The surface covered by this nanobody was a patch of short strands bordered by loops, on a bacterial IclR-ED domain-containing protein. The strands offered a mixture of nonpolar and uncharged polar side chains, while the loops added acidic ones. Every structure here was predicted, and every verdict on binding was computed from those structures rather than measured.

The target sequence, possibly one domain of a larger protein, was: MKLSYIEDLIDDHGQITLGYMSPVGCVAIANDESNSLAMLKQRPGESLQQLLERLDCAIASAVEDGEYLDEINPH

The starting nanobody was: QVQLQESGGGTVQPGGSLKLSCSAAPEIASSINTMGWFRQAPGQEREFVAGILLALAKPYYADSVKGRFTISRDNAMNAVYLQMNSVKAEDTAVYYCAATFRVAPGLKEEEIDYWGQGTQVTVSS

Structure prediction before any mutation:
């Protein structure tokens, strides 16, 4: 499993947050020093490994395309 | 109506310590996901100091305060604290409690739903 965008983010002093947030469930969040880059919640049947791989892709979308995924906050 | 109430401001010598507190009114406490602190020095824009994701107790800090300030929250998740250690003259400012409905790592001013009235911190000899 390669998590290249997560690795680059952490090397660049960003942060990854994994945890359970009632009532949302398990969340995966990525931020740099200035922005929230991706905010995901675990899907039914999704393993933790699959969630982390999806977070890596979401960071890629943020940094490459300027598309910031937020599944946690209302609209 | 007071929705966020700050306390703990005052005068402190350089290198000293001070602890700020902020409590959220019961009416908003269950809907807030992130709380934190901003500050504004005379002639400056209001700037982020520290924030905390309440459910995870996950803290975030501005670079200027890392290693010196600590944000925490109470177990009921309706109050936050800012422990200020090794204070410097540049820490002199009005400190504002801030809260938002959003899950918001590294709070931004435009995301804030509730502001406190502010409490003065003065660092002087």
């Amino acid at each position: 499993m390669k998590l290249s965008y997560i690795e680059d983010l952490i090397d660049d002093h960003g942060q990854i947050t994994l945890g359970y947030m009632s009532p949302v469930g398990c969340v995966a969040i990525a931020n740099d020093e200035s922005n929230s880059l991706a905010m995901l919640k675990q899907r039914p049947g999704e393993s933790l490994q699959q969630l982390l791989e999806r977070l890596d892709c979401a960071i890629a979308s943020a940094v490459e395309d300027g598309e910031y995924l937020d599944e946690i906050n209302p609209h | 109506q007071v929705q966020l109430q700050e306390s703990g401001g005052g005068t402190v010598q350089p290198g000293g310590s001070l602890k700020l507190s902020c409590s959220a009114a019961p009416e908003i406490a269950s809907s807030i996901n992130t709380m934190g602190w901003f500050r504004q020095a005379p002639g400056q824009e209001r700037e982020f100091v520290a924030g905390i994701l309440l459910a995870l107790a996950k803290p975030y800090y501005a670079d200027s305060v890392k290693g010196r300030f600590t944000i925490s929250r109470d177990n009921a998740m309706n109050a936050v604290y800012l422990q200020m250690n090794s204070v410097k003259a540049e820490d002199t400012a009005v400190y504002y409690c801030a809260a938002t409905f959003r899950v918001a790592p590294g709070l931004k001013e435009e995301e804030i739903d509730y502001w406190g009235q502010g409490t003065q911190v003065t660092v002087s000899s």

Residues are numbered sequentially along each chain, not by an antibody scheme. At the start, the binder's CDR2 loop lay across the strands. Its Ala55 and Leu56 rested on target Met21, while its Lys58 and Tyr60 hydrogen-bonded to target Thr17. In CDR3, Arg102 formed a salt bridge with target Asp70, Val103 lay against target Met21 and Ile72, and Pro105 covered target Ile29, Asn31 and Met39. Each design was made from the current lead, initially this nanobody, and compared with it.

The first design, K58L, ranked worse. Leucine in this CDR2 position still lay against target Thr17 but could not hydrogen-bond to it as lysine had. Binder Tyr60 also lost its bond to Thr17 and turned to the target loop at Glu33 and Ser34. Nonpolar contact appeared to be a poor substitute for a polar partner here.

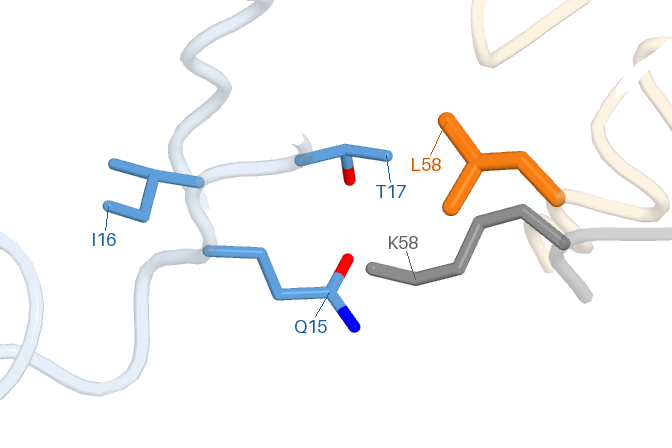
K58L beside target Gln15, Ile16 and Thr17, with the old side chain gray, the new one orange and target residues blue. Throughout, dashed lines are the polar contacts of just the one model drawn; the text counts only contacts that most of the models share.

Y60F/R102W was less likely to bind, by the model. Phenylalanine lacked the hydroxyl that binder Tyr60 had offered to target Thr17, and it made no lasting contact. In CDR3, tryptophan stayed against target Asn73 but had no charge to pair with Asp70. Either lost polar interaction could have explained the decline.

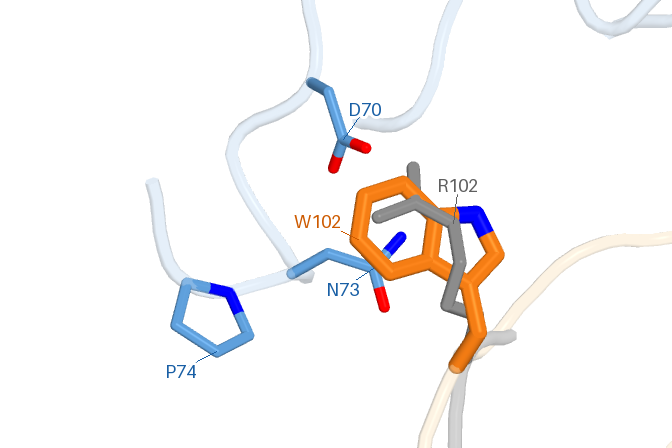
R102W with target Asp70, Asn73 and Pro74.

With L53S/P105G, the ranking fell far below the lead, and the model could not place the binder reliably. Leu53 in CDR2 had only grazed target Ile29, whereas Pro105 had covered Ile29, Asn31 and Met39. Both swaps removed nonpolar surface, and glycine may also have loosened CDR3, but their effects could not be separated.

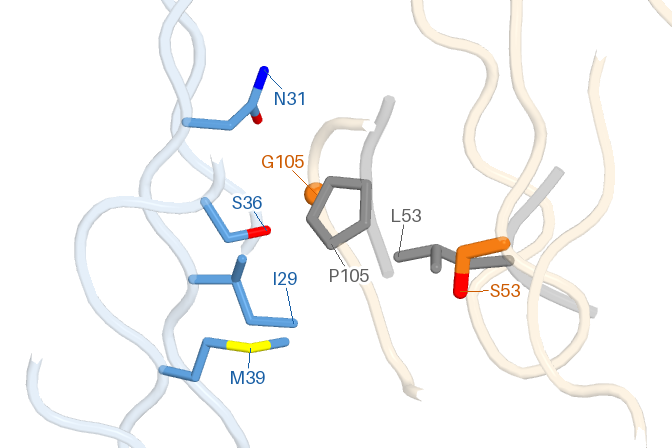
P105G and L53S with target Ile29, Asn31, Ser36 and Met39.

P59K ranked about level with the lead and was not kept. The CDR2 proline had merely brushed target Gln15, and lysine found no regular partner. Binder Tyr60 lost its hydrogen bond to target Thr17 without evident cost, suggesting that this bond was dispensable.

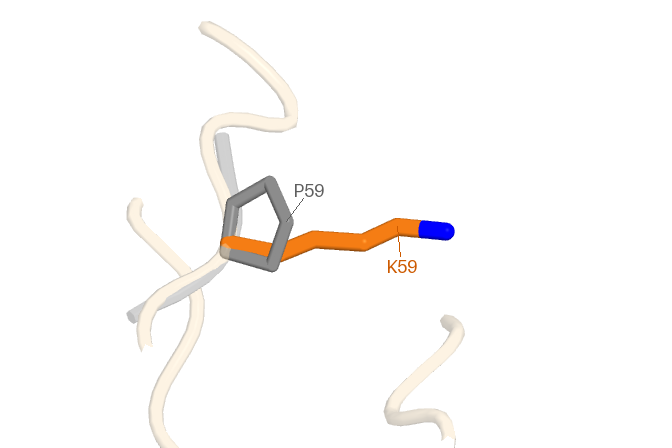
P59K, with no target residue close enough to be drawn.

L56F/F101K ranked better and became the current lead. Leucine had touched target Gly19 and Met21, and phenylalanine extended that footprint to Thr17, Tyr20 and Val27. Because glycine has no side chain, it can leave room on a strand for a flat ring to lie close to the backbone. Binder Lys58 also reached target Gln15 and the backbone of Ile16, while Tyr60 loosened its hold. CDR3 position 101 had no persistent contact before or after, so the ring was the likelier source of the gain, although the swaps were not tested apart.

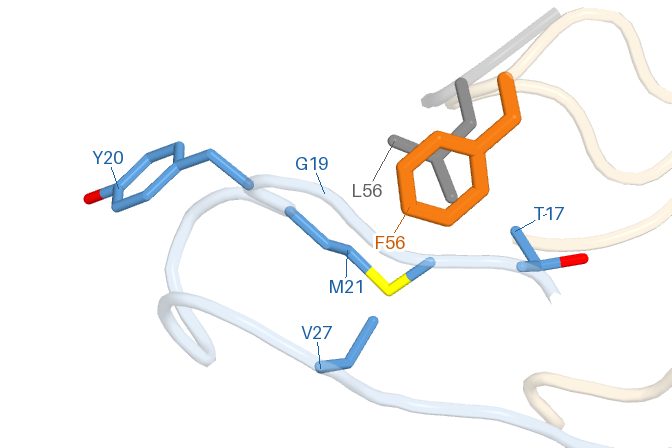
L56F with target Thr17, Gly19, Tyr20, Met21 and Val27.

A29T left the ranking essentially unchanged, and the lead stood. Neither alanine nor threonine at this CDR1 position engaged the target consistently, so the added hydroxyl had no apparent work to do.

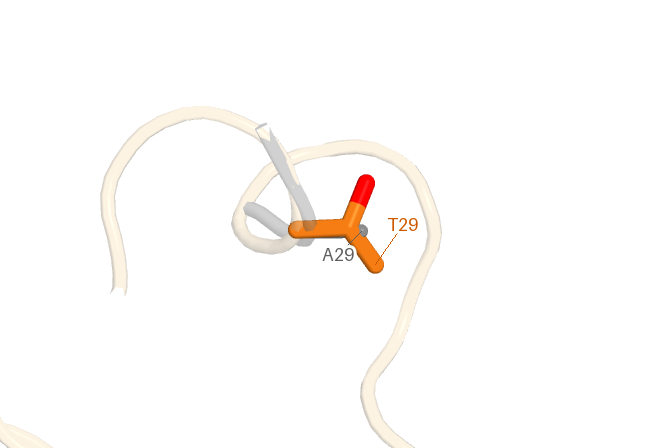
A29T, with no target residue near enough to be shown.

The model judged F56I/Y60S far less likely to bind and found no dependable arrangement for the complex. Branched isoleucine could probably not reproduce the flat contact of binder Phe56 around target Gly19. Serine also removed the ring of binder Tyr60, though by then that residue only skimmed target Gln15, Thr17 and Asn31.

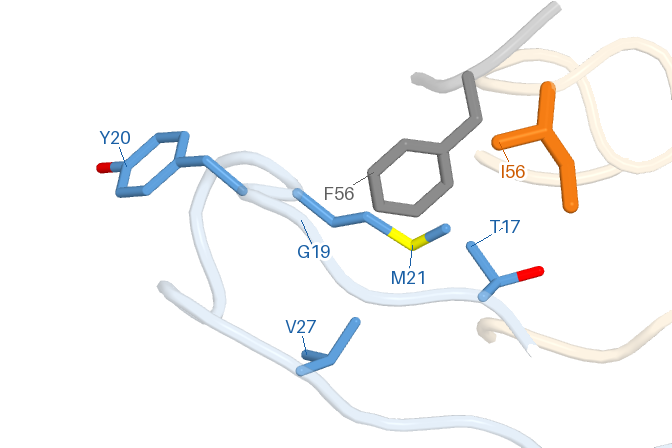
F56I with target Thr17, Gly19, Tyr20, Met21 and Val27.

F56K, made alone, ranked far worse and also left the binder's placement uncertain. It put a flexible, charged side chain where the ring had covered target Gly19, Met21 and Val27. That patch offered no acidic partner, so burying a charge there was probably costly.

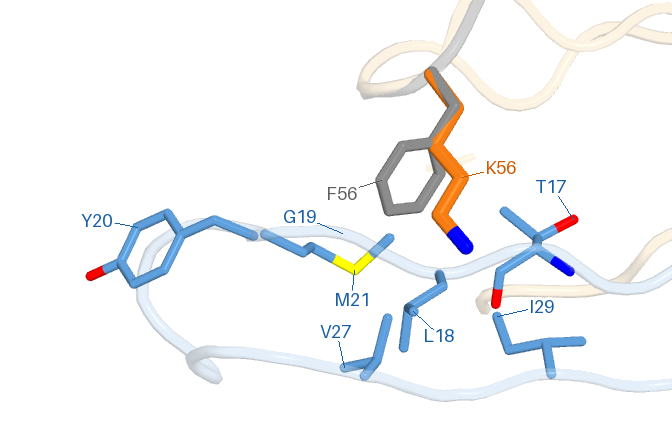
F56K laid onto the earlier design's pose, with target Thr17 through Met21, Val27 and Ile29.

For F56Y/Y60V, the predicted chance of binding dropped sharply, and no trustworthy complex emerged. Tyrosine kept the ring at binder position 56 but brought a hydroxyl to the patch around target Gly19, while valine shortened the lightly engaged side chain at 60. This design alone could not show which swap was responsible.

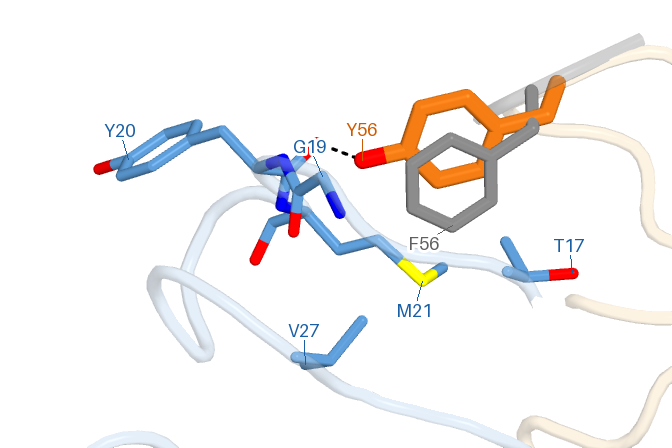
F56Y with target Thr17, Gly19, Tyr20, Met21 and Val27.

L53P/P105R ranked far below the lead, with no well-defined docking position. Binder Pro105 had sat against target Asn31 and Ser36, where a long, charged arginine may not have fitted. Proline at 53 could separately have distorted CDR2, even though the leucine it replaced had only slight contact with target Met21 and Ile29.

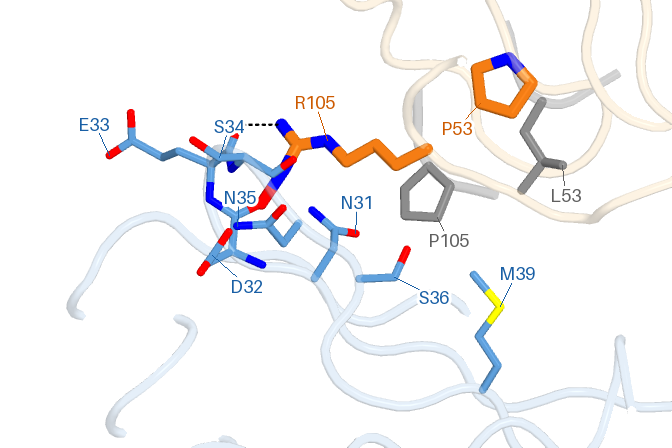
P105R and L53P with target Asn31 through Ser36 and Met39.

F56Q/R102T was much less likely to bind, according to the model, which again failed to settle on a complex. Glutamine put a polar amide in place of the ring over target Gly19 and Met21. Threonine removed the charge that had paired with target Asp70. Both binder loops thus gave up an interaction, and the blame could not be divided.

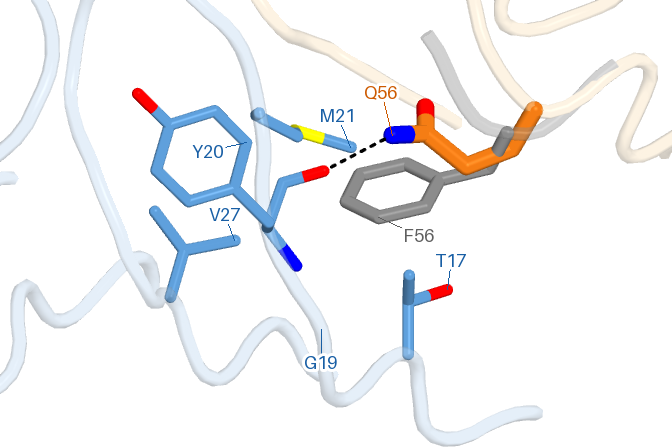
F56Q with target Thr17, Gly19, Tyr20, Met21 and Val27.

G106F ranked better and took over as the current lead. The CDR3 glycine had made no sustained contact, but phenylalanine lay along target Asn31, Glu33, Ser34 and Asn35. Even a polar loop offers flat peptide and amide groups for a ring to rest on, which plausibly explained the gain. Binder Lys66, in the framework, and Arg102 also gained hydrogen bonds to the backbone of target Glu33 and Pro74, respectively. These gains evidently outweighed the loss of contacts from binder Lys58 to target Gln15 and Ile16, and from Pro105 to target Asn31.

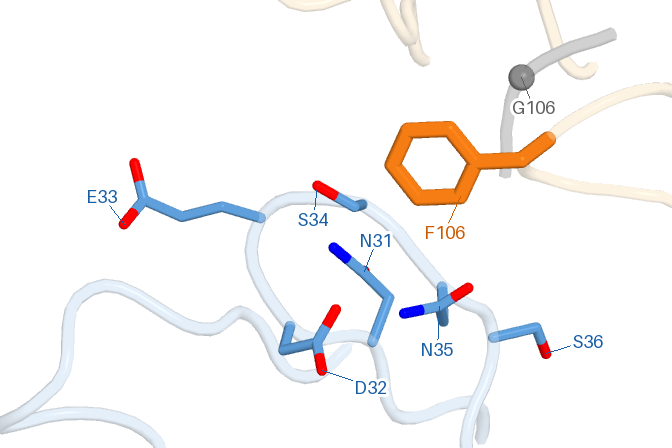
G106F with the target stretch from Asn31 to Ser36.

On this lead, K58L ranked far worse. The hydrogen bond to target Thr17 disappeared, and leucine made only glancing contact with Gln15 and Thr17. The new backbone bonds from binder Lys66 and Arg102 were lost as well, hinting that position 58 helped to seat the whole binder.

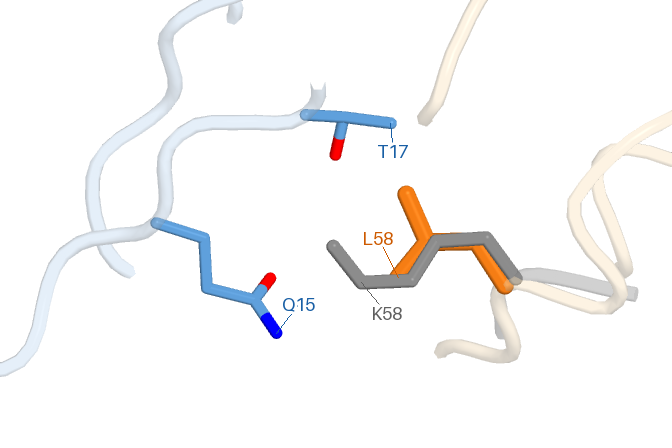
K58L with target Gln15 and Thr17.

K58T was more likely to bind, by the model, and was carried forward as the current lead. Threonine kept the hydrogen bond to target Thr17 that leucine could not make, so the position appeared to need a polar group rather than a positive charge. The contacts did not explain its advantage over lysine, though a shorter side chain may give up less freedom on binding.

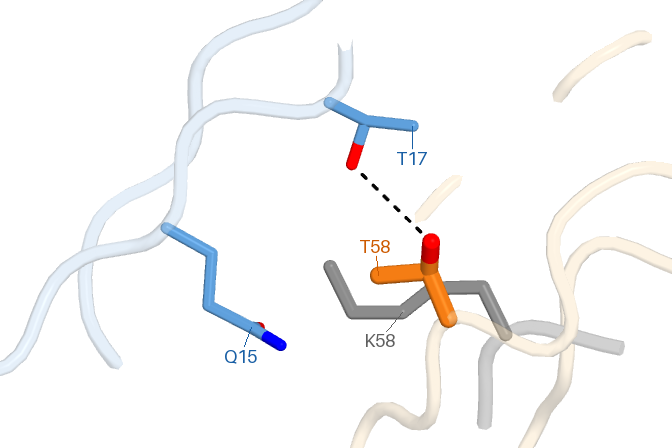
K58T with target Gln15 and Thr17.

V103F produced a far worse ranking. Valine in CDR3 had fitted among target Met21, Met39 and Ile72. Phenylalanine kept Met21, Ile72 and the backbone hydrogen bond to Asn73 but left Met39, and across the interface binder Thr58 lost its bond to target Thr17. The ring was probably too bulky for this niche and shifted the binder.

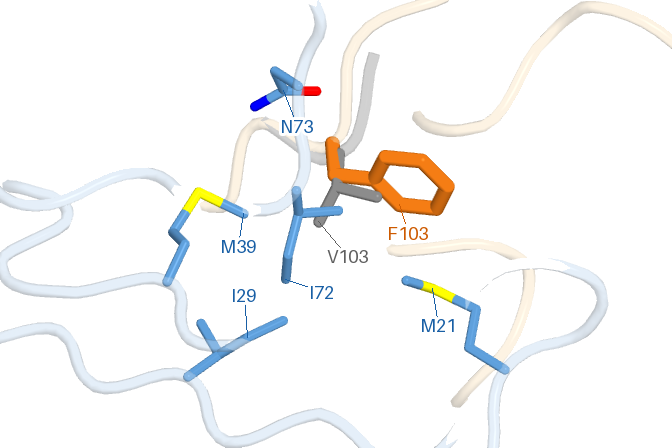
V103F with target Met21, Ile29, Met39, Ile72 and Asn73.

By the model's estimate, A55R/Y60Q was far less likely to bind. Arginine still touched target Met21, but brought bulk and charge to a nonpolar contact. Glutamine exchanged the tyrosine's contact with target Asn31 for a hydrogen bond to Gln15. Binder Pro105 gained some contact, while Lys66 and Arg102 lost their bonds to the target backbone. Either swap could have unsettled the fit.

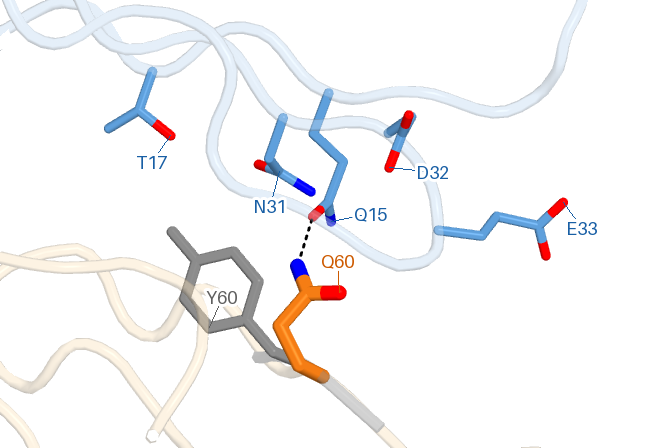
Y60Q with target Gln15, Thr17, Asn31, Asp32 and Glu33.

R102H/F106Y ranked far behind the lead. Tyrosine preserved the ring's contacts and added hydrogen bonds to the backbone of target Asp32 and Glu33. Histidine, shorter than arginine and mostly neutral, lost the salt bridge to target Asp70 and the bond to Pro74. Binder Thr58 also let go of target Thr17. The histidine was the more obvious suspect, but the tyrosine was not tested separately.

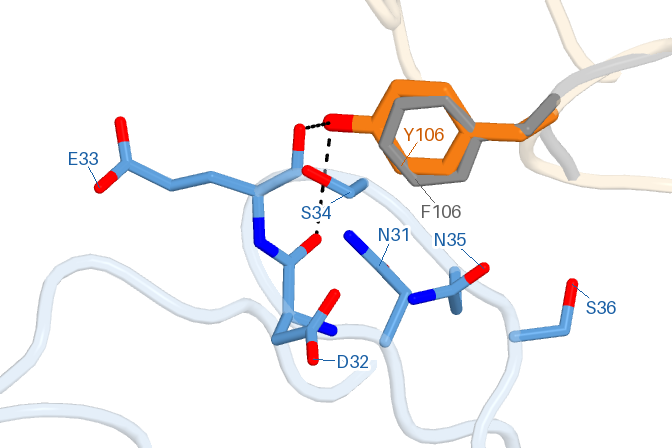
F106Y with the target stretch from Asn31 to Ser36.

F56Y, now on its own, was far less likely to bind in the model. Tyrosine gained a hydrogen bond to the backbone of target Tyr20 but lost contact with Val27, and binder Thr58 lost its bond to target Thr17. Accommodating the hydroxyl apparently moved CDR2, at a cost that the new bond did not repay.

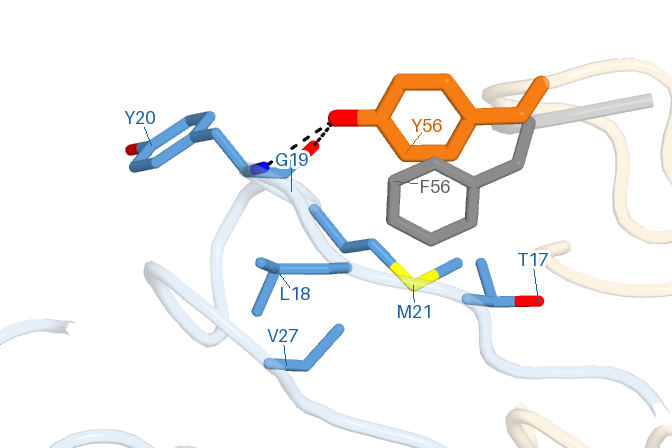
F56Y with target Thr17 through Met21 and Val27.

P59N ranked worse. Like proline, asparagine only brushed target Gln15, although binder Lys66 lost its bond to the backbone of target Glu33. The local contacts did not explain the drop. Since lysine had been tolerated here in the starting nanobody, a strict need for proline could not be inferred.

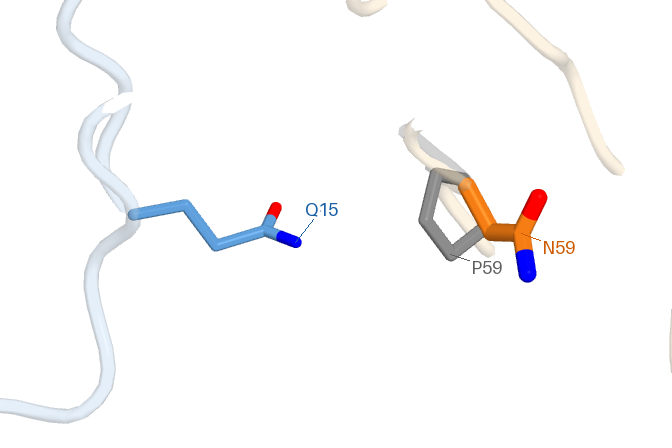
P59N with target Gln15.

The best design overall carried L56F/K58T/F101K/G106F. It ranked far better than the starting nanobody, and its interface was predicted with confidence.

Its sequence was: QVQLQESGGGTVQPGGSLKLSCSAAPEIASSINTMGWFRQAPGQEREFVAGILLAFATPYYADSVKGRFTISRDNAMNAVYLQMNSVKAEDTAVYYCAATKRVAPFLKEEEIDYWGQGTQVTVSS

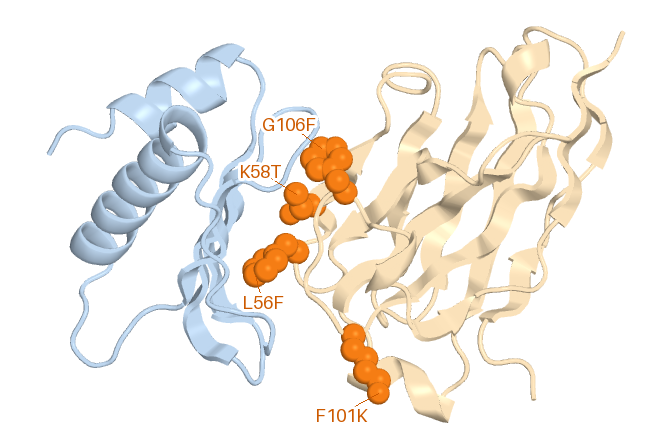
The whole final complex, with the target pale blue, the binder pale orange and the side chains that differ from the start as orange spheres.

In CDR2, the predictions favored phenylalanine at binder position 56, lying over target Gly19 and reaching Met21 and Val27. Lysine and even tyrosine fared much worse there. At 58 they favored a hydrogen-bonding partner for target Thr17, with threonine ahead of lysine and leucine behind it. In CDR3, they favored compact valine over phenylalanine at 103, among target Met21, Met39 and Ile72, and a phenylalanine ring at 106, along target Asn31 to Asn35. Framework Lys66 supported that edge through a salt bridge and a hydrogen bond to target Glu33.

The predictions also favored keeping binder Arg102 opposite target Asp70, along with Leu53, Ala55, Tyr60 and Pro105, although these were only ever replaced in paired swaps. The changes they disfavored most clearly were charge or a hydroxyl at 56, loss of the polar group at 58, and extra bulk at 103. An added hydrogen bond was no guarantee of a better ranking, and the designs that rose all held their bond from position 58 to target Thr17.